Client: Which surface of the target does this nanobody cover?

The target, an SCP2 domain-containing protein from Heyndrickxia: MKQTIQFFLNSLARKKQLRMLLPAVPVTVLFRDGDECCLVAFSKERCVQLETGNADFELEMALRQFEQLLSRRARLGTFLKMGELRYRGTYRHFLLLESLFWLSGTPQPAPKSKAKSA

The starting nanobody: EVQLLESGGGEVQPGGSLRLSCAASGFDFDINRMSWYRQAPGKQREWVSTIWSDGVIFYAESVKGRFTISRDNAKNTLYLQMSSLRAEDTAVYYCAARVRDPYTGEYPNYWGQGTLVTVKP

Predicted starting complex, target first:
């Protein structure tokens, strides 16, 4: 979890134009897959992982789904529509995260089918 | 019952310094982020700074480099050291905490009564 989220934060930092989407007052998000979690403060100043603290928004889904968002193989809204994630907090924060995941991601070509050998 | 009590406000000349304190009780101070806000006459309340228990700190652009937020978890006390004060820093300063409501799971805001800082023109 923490490594995947750090990759996301590094991608945001490389795309300086995305700072315009980030809030001036820090917003904290807890990313969770069962017992694995990562707490992050998002702001125009910087985005950093926190070891402890309250979350303004919580987002729970499988770690593999976070990885799909970062490669633009899926959208966060699609996972919500299909019932594959849960969140606690405002829909405004949900939409912020959807924009950040989508705009920070790097499109990946579809994986080639692997030949299976017996 | 969450309680926040600010102190240390007063009158100061431009370029001067003040140190604000906020005594907190009724919640687990050690794990909660703490913030300062301010409200100038006739204006909306604006965010000043936030500090987390692990020492991560953020400042509003207007105070960065002049104000220092700190906390003492043993005393349940939040501080704001203000330096190089300007007329536009005149405001009532509020201590703020977001504390989890165990019944709803939400984090409502709690505010102190505020302490007045006046920077003379």
């Amino acid at each position: 979890m923490k490594q995947t989220i750090q990759f996301f934060l590094n991608s945001l930092a490389r795309k300086k134009q995305l700072r315009m989407l980030l809030p001036a007052v820090p917003v904290t998000v807890l990313f969770r897959d069962g017992d694995e979690c990562c707490l992050v403060a998002f702001s125009k100043e910087r985005c950093v992982q926190l070891e402890t603290g309250n979350a303004d928004f919580e987002l729970e889904m499988a770690l593999r789904q976070f990885e799909q968002l970062l490669s633009r193989r899926a959208r966060l809204g699609t996972f919500l529509k299909m019932g594959e994630l849960r969140y606690r907090g405002t829909y405004r924060h949900f939409l912020l995260l959807e924009s950040l995941f989508w705009l920070s991601g790097t499109p990946q070509p579809a994986p080639k089918s692997k030949a299976k050998s017996a | 019952e969450v309680q926040l009590l600010e102190s240390g406000g007063g009158e100061v000349q431009p370029g001067g310094s003040l140190r604000l304190s906020c005594a907190a009780s009724g919640f687990d101070f050690d794990i909660n982020r703490m913030s300062w806000y301010r409200q100038a006459p006739g204006k909306q309340r604006e965010w000043v700074s936030t500090i987390w228990s692990d020492g991560v700190i953020f400042y509003a652009e207007s105070v960065k480099g002049r104000f220092t937020i700190s906390r003492d978890n043993a005393k349940n006390t939040l501080y704001l050291q203000m330096s190089s004060l300007r007329a536009e820093d005149t405001a009532v300063y509020y201590c703020a905490a977001r504390v989890r409501d165990p019944y709803t799971g939400e984090y409502p805001n709690y505010w102190g009564q505020g302490t007045l800082v006046t920077v003379k023109p």

Consultant: Mostly strands and their adjoining loops. CDR2 and framework W47 cover a largely nonpolar patch around target P26, A41 and L50, while CDR1 and CDR3 meet a polar loop carrying target N54 and D56. Numbering is sequential along each chain, with no antibody scheme. Every structure and outcome here is computed, and none is measured in a lab.

Client: What do I31->L and R33->F in CDR1 do, together with S53->G in CDR2?

Consultant: They are predicted to be severely damaging, so the start remains the current lead. Binder R33 has a hydrogen bond to target T28 and a salt bridge with D56, whereas binder I31 and S53 only graze the surface. The variant cannot be placed reliably. Phenylalanine can make neither bond, which makes it the likeliest culprit.

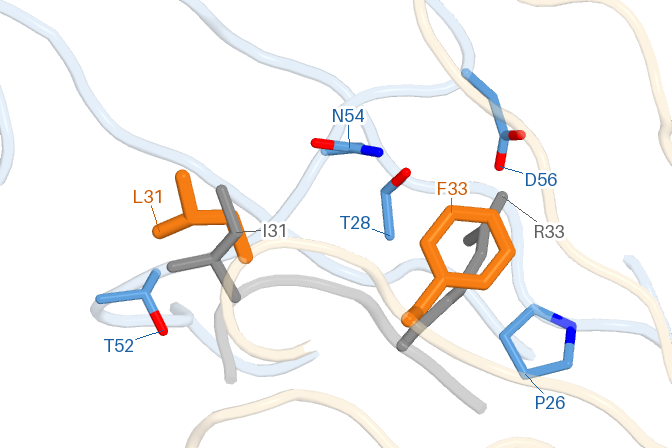
R33->F and I31->L, with old side chains gray, new ones orange, and target residues including T28, N54 and D56 blue. The close-ups each come from a single predicted structure, whose polar contacts are dashed; the text follows the consensus of the predictions, so the two can differ.

Client: How about N32->D, W52->Y and E106->G, one in each CDR?

Consultant: This design is far superior by the score and becomes the current lead. Binder N32 hydrogen-bonds to target N54; D32 bonds to its backbone and rests against it. Binder Y52 keeps tryptophan's contacts with target P26, T28 and L50 but not A41, and position 106 stays peripheral. In CDR3, Y103 gains target A55, F57 and E58, while R98 and Y107 release target N54. No single replacement can take the credit.

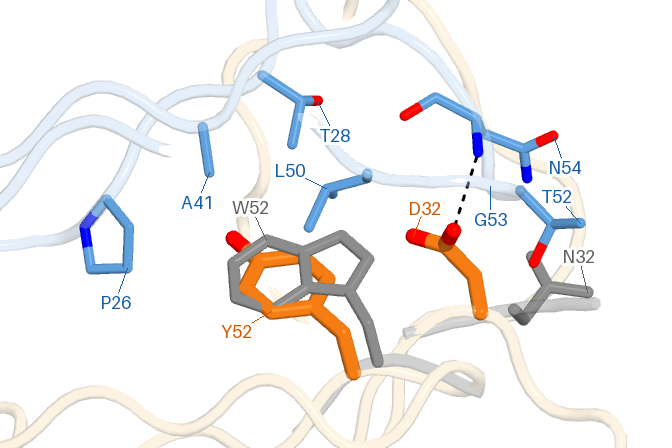
W52->Y and N32->D with target P26, T28, A41, L50 and N54.

Client: And F58->Y in CDR2 with G106->L?

Consultant: Predicted affinity is much lower, and neither is kept. Binder F58 nestles among target P26, A41, S43, E45 and R46, while binder G106 brushes target D56. An added hydroxyl or a bulky leucine may not fit, but there is no dependable pose to show which.

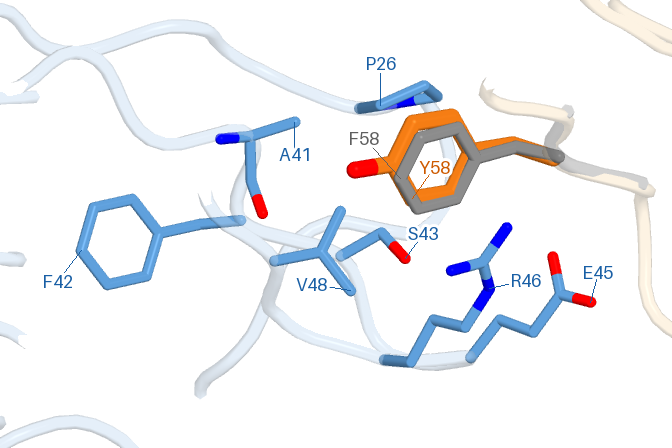
F58->Y laid onto the earlier design's pose, with target P26, A41, S43, E45 and R46.

Client: What if F58->Y comes with Y52->R and, in CDR3, G105->P?

Consultant: That underperforms badly in silico, leaving the binding mode uncertain. Both CDR2 rings on target P26 change at once, and proline may constrain a loop lying near target D56 and H93. Any of the three could be responsible.

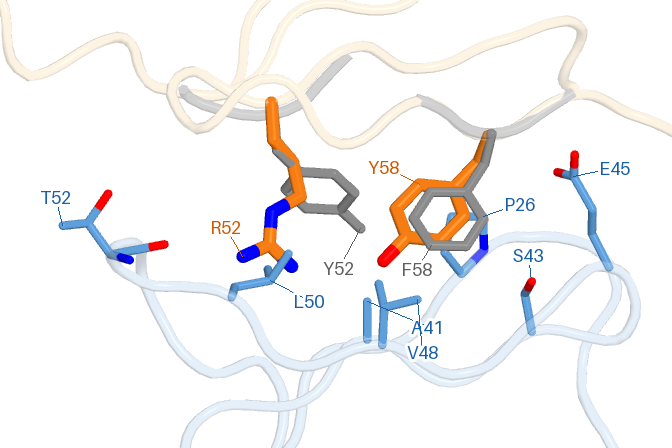
F58->Y and Y52->R laid onto the earlier design's pose, with target P26, A41, S43 and L50.

Client: What about Y59->W alone, in CDR2?

Consultant: It is inferior by the score. The hydrogen bond from the backbone of binder Y59 to target E45 disappears, as does the packing of framework K64 against that glutamate. The larger ring probably displaces this stretch, so even a backbone contact can depend on the side chain.

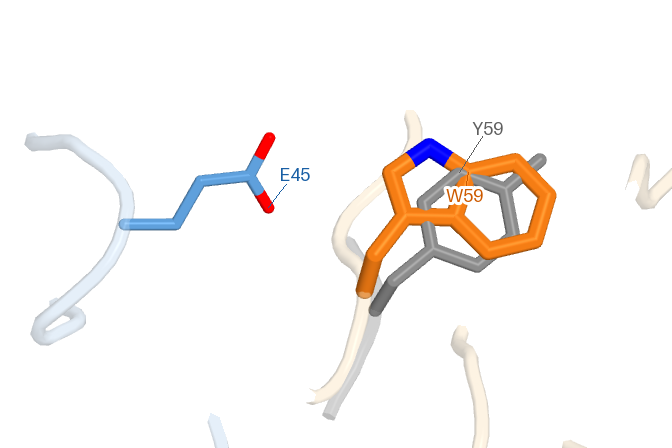
Y59->W beside target E45.

Client: And Y52->N?

Consultant: It is predicted to destabilize the complex greatly. Asparagine keeps target L50 and bonds to the backbone of target T52, but gives up P26 and T28. The pose shifts, and binder R33 loses target T28, N54 and D56. The tyrosine apparently helps hold those polar contacts in register.

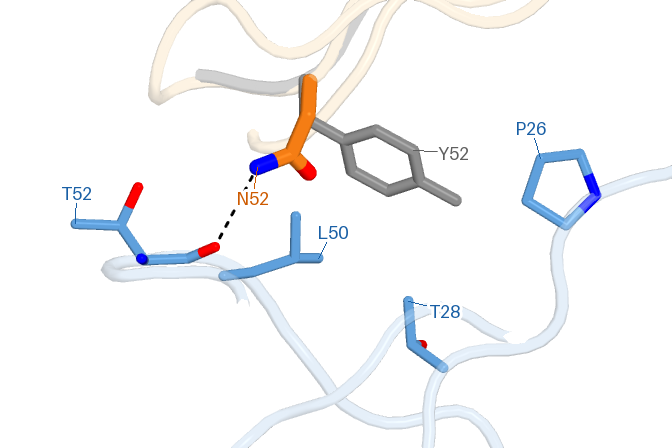
Y52->N with target P26, T28, L50 and T52.

Client: How does Y103->E in CDR3 fare?

Consultant: It is predicted to be tolerated, and the current lead stands. Binder Y103 pairs backbones with target A55, hydrogen-bonds to E58 and lies against both, plus F57 and R88. Glutamate holds no lasting contact, but binder Y107 picks up target N54, which may compensate.

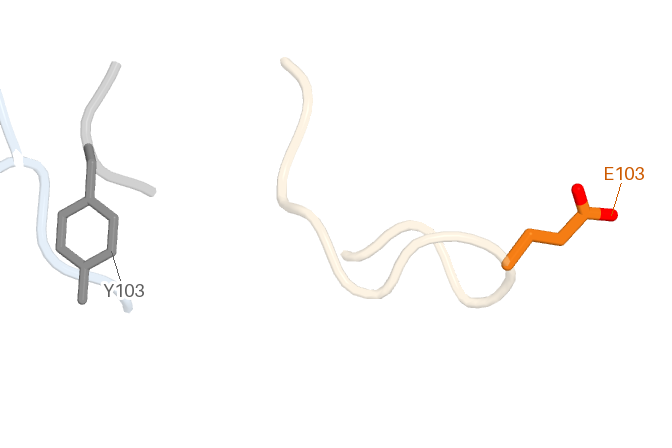
Y103->E, with the old binder laid onto the new pose and no target residue near enough to draw.

Client: What of F58->W with Y103->I?

Consultant: The pair is far inferior by the score, and no trustworthy pose emerges. Since position 103 can shed its contacts at little cost, the likelier cause is tryptophan crowding the site of binder F58, between target P26, A41 and R46.

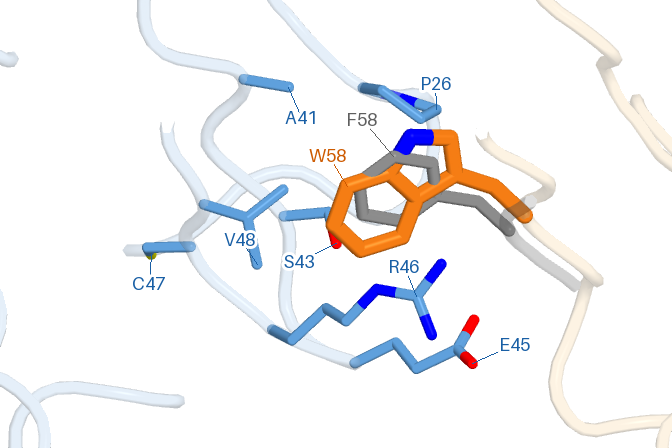
F58->W among target P26, A41, S43, E45 and R46.

Client: And S53->G with Y103->F?

Consultant: Predicted affinity is about unchanged, and neither is carried forward. Binder F103 retains tyrosine's packing and backbone pairing, without the hydrogen bond to target E58. Glycine gives up only a faint touch on target T52. Neither hydroxyl seems essential here.

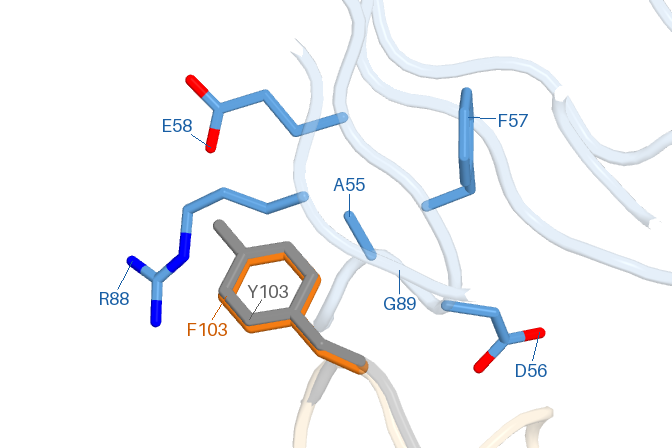
Y103->F with target A55, F57, E58 and R88.

Client: What does I57->T in CDR2 do?

Consultant: It is predicted to be advantageous and joins the current lead. Either residue bonds to target R46 through its own backbone, so that contact doesn't explain the gain. Elsewhere, binder Y52 reaches target A41 and the backbone of binder G106 bonds to target D56, suggesting a subtle resettling.

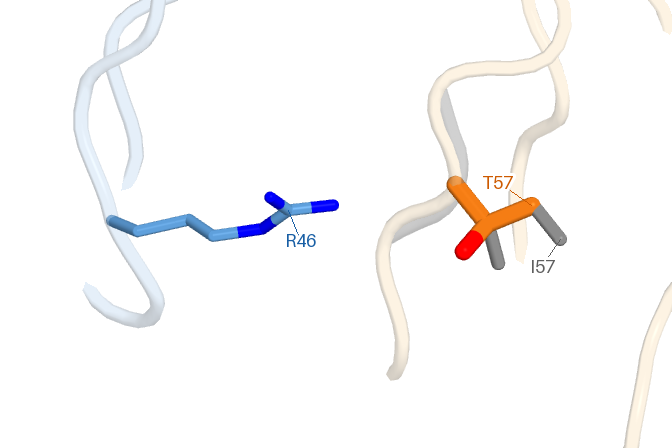
I57->T beside target R46.

Client: How about T50->M in CDR2 with Y103->I?

Consultant: This design underperforms the current lead in silico. Methionine sits more fully on target P26 than threonine does, but isoleucine abandons the contacts of binder Y103. Binder F58 also loses target V48, and binder G106 loses target D56. Methionine may crowd the patch, though its effect isn't isolated.

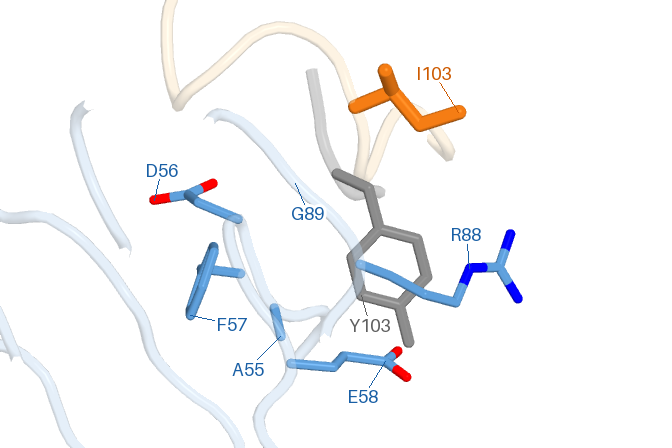
Y103->I with target A55, F57, E58 and R88.

Client: And S53->P with T57->S?

Consultant: Together they are predicted to stabilize the complex, and both enter the current lead. Proline trades serine's hydrogen bond to target T52 for packing against it, and binder S57 keeps the backbone bond to target R46. Proline may stiffen CDR2 in a suitable shape, but either replacement could contribute. Binder F58 and G106 again lose target V48 and D56, so those contacts look dispensable.

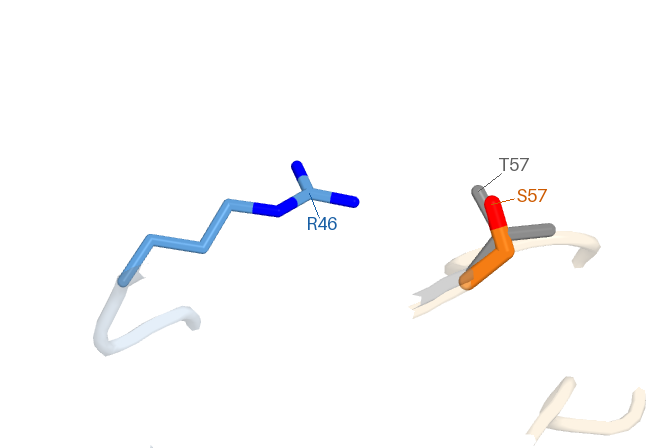
T57->S beside target R46.

Client: What happens with R33->N?

Consultant: Predicted affinity is lower. Asparagine still bonds to the backbone of target N54, but loses the hydrogen bond to T28 and the salt bridge with D56. Binder D32 also loses contacts with target N54, and binder Y52 leaves target P26. Arginine's reach and charge both seem useful.

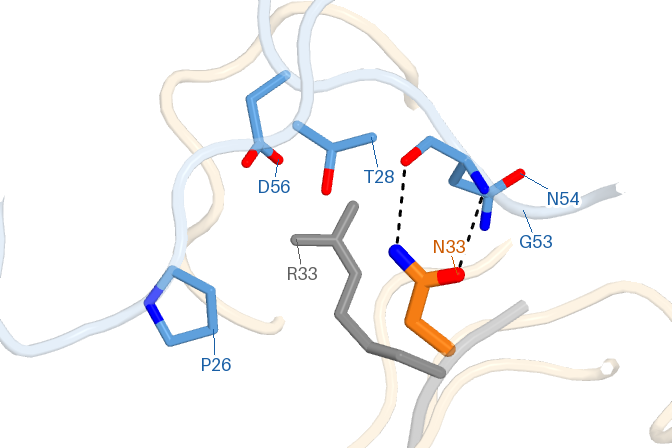
R33->N with target T28, N54 and D56.

Client: Suppose D30->G in CDR1 accompanies D32->N and Y52->W?

Consultant: That is predicted to be highly damaging. Binder D30 has only a glancing contact to lose, but N32 scarcely reaches target N54, where aspartate makes two hydrogen bonds. Tryptophan covers the same patch as tyrosine, yet lacks the bond that binder Y52 now makes to target T28. This fits the earlier gain with the opposite replacements at 32 and 52, without separating them.

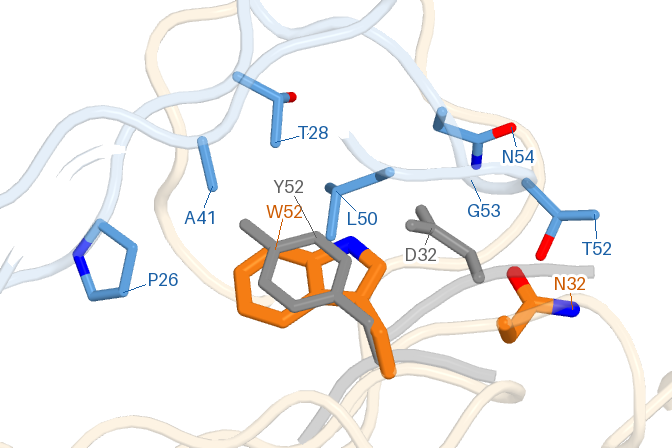
Y52->W and D32->N with target P26, T28, A41, L50 and N54.

Client: And D32->L with Y52->H?

Consultant: Predicted affinity is far lower. Leucine touches target N54 without hydrogen-bonding, and histidine retains only target L50, losing P26, T28 and A41. Like asparagine at 52, it may be too small to span the patch.

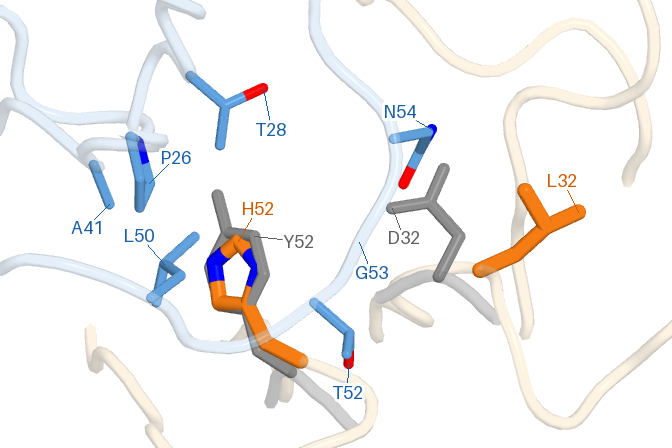
Y52->H and D32->L with target P26, T28, A41, L50 and N54.

Client: What about R98->D in CDR3?

Consultant: It is predicted to destabilize the complex. A salt bridge with target D56 gives way to two neighbouring negative charges, which presumably repel. Binder D32 loses contacts with target N54 too, and binder Y52 slips off target P26.

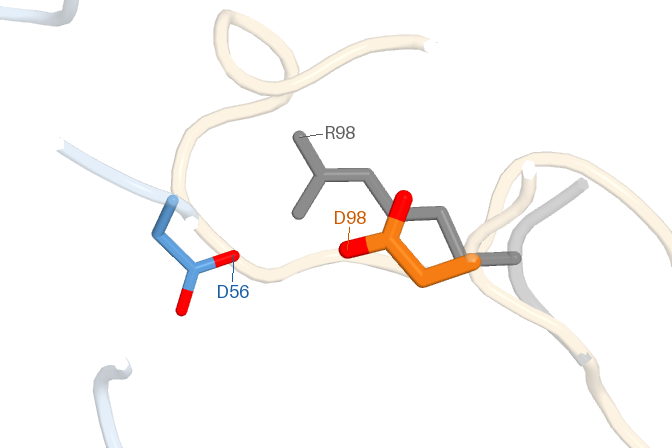
R98->D beside target D56.

Client: Which design ranks highest overall?

Consultant: The one carrying N32->D, W52->Y, S53->P, I57->S and E106->G. It is far superior to the start by the score, and its interface is confidently predicted.

Its sequence: EVQLLESGGGEVQPGGSLRLSCAASGFDFDIDRMSWYRQAPGKQREWVSTIYPDGVSFYAESVKGRFTISRDNAKNTLYLQMSSLRAEDTAVYYCAARVRDPYTGGYPNYWGQGTLVTVKP

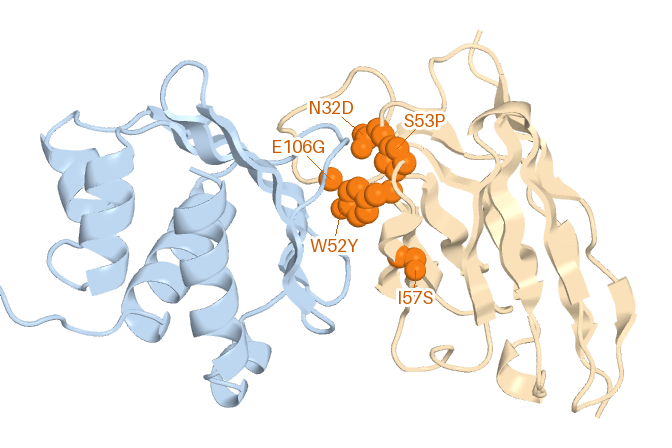
The whole final complex, target pale blue and binder pale orange, with side chains that differ from the start as orange spheres.

Client: So what does this target want from a binder?

Consultant: The predictions favor aromatic cover around target P26, from binder Y52 and F58 alongside the unvaried W47. At the polar loop they favor arginines at binder 33 and 98 facing target D56, and probably aspartate at 32 facing target N54. The binder backbone at 57 and 59 holds target R46 and E45, with a small polar residue preferred at 57 and tyrosine over tryptophan at 59. Proline appears to suit binder 53, while 103 is more forgiving than its contacts suggest.

They argue against shrinking binder Y52, removing either arginine, or putting an acid at 98 beside target D56. Enlarging binder F58 also looks risky, although that evidence comes only from combined replacements.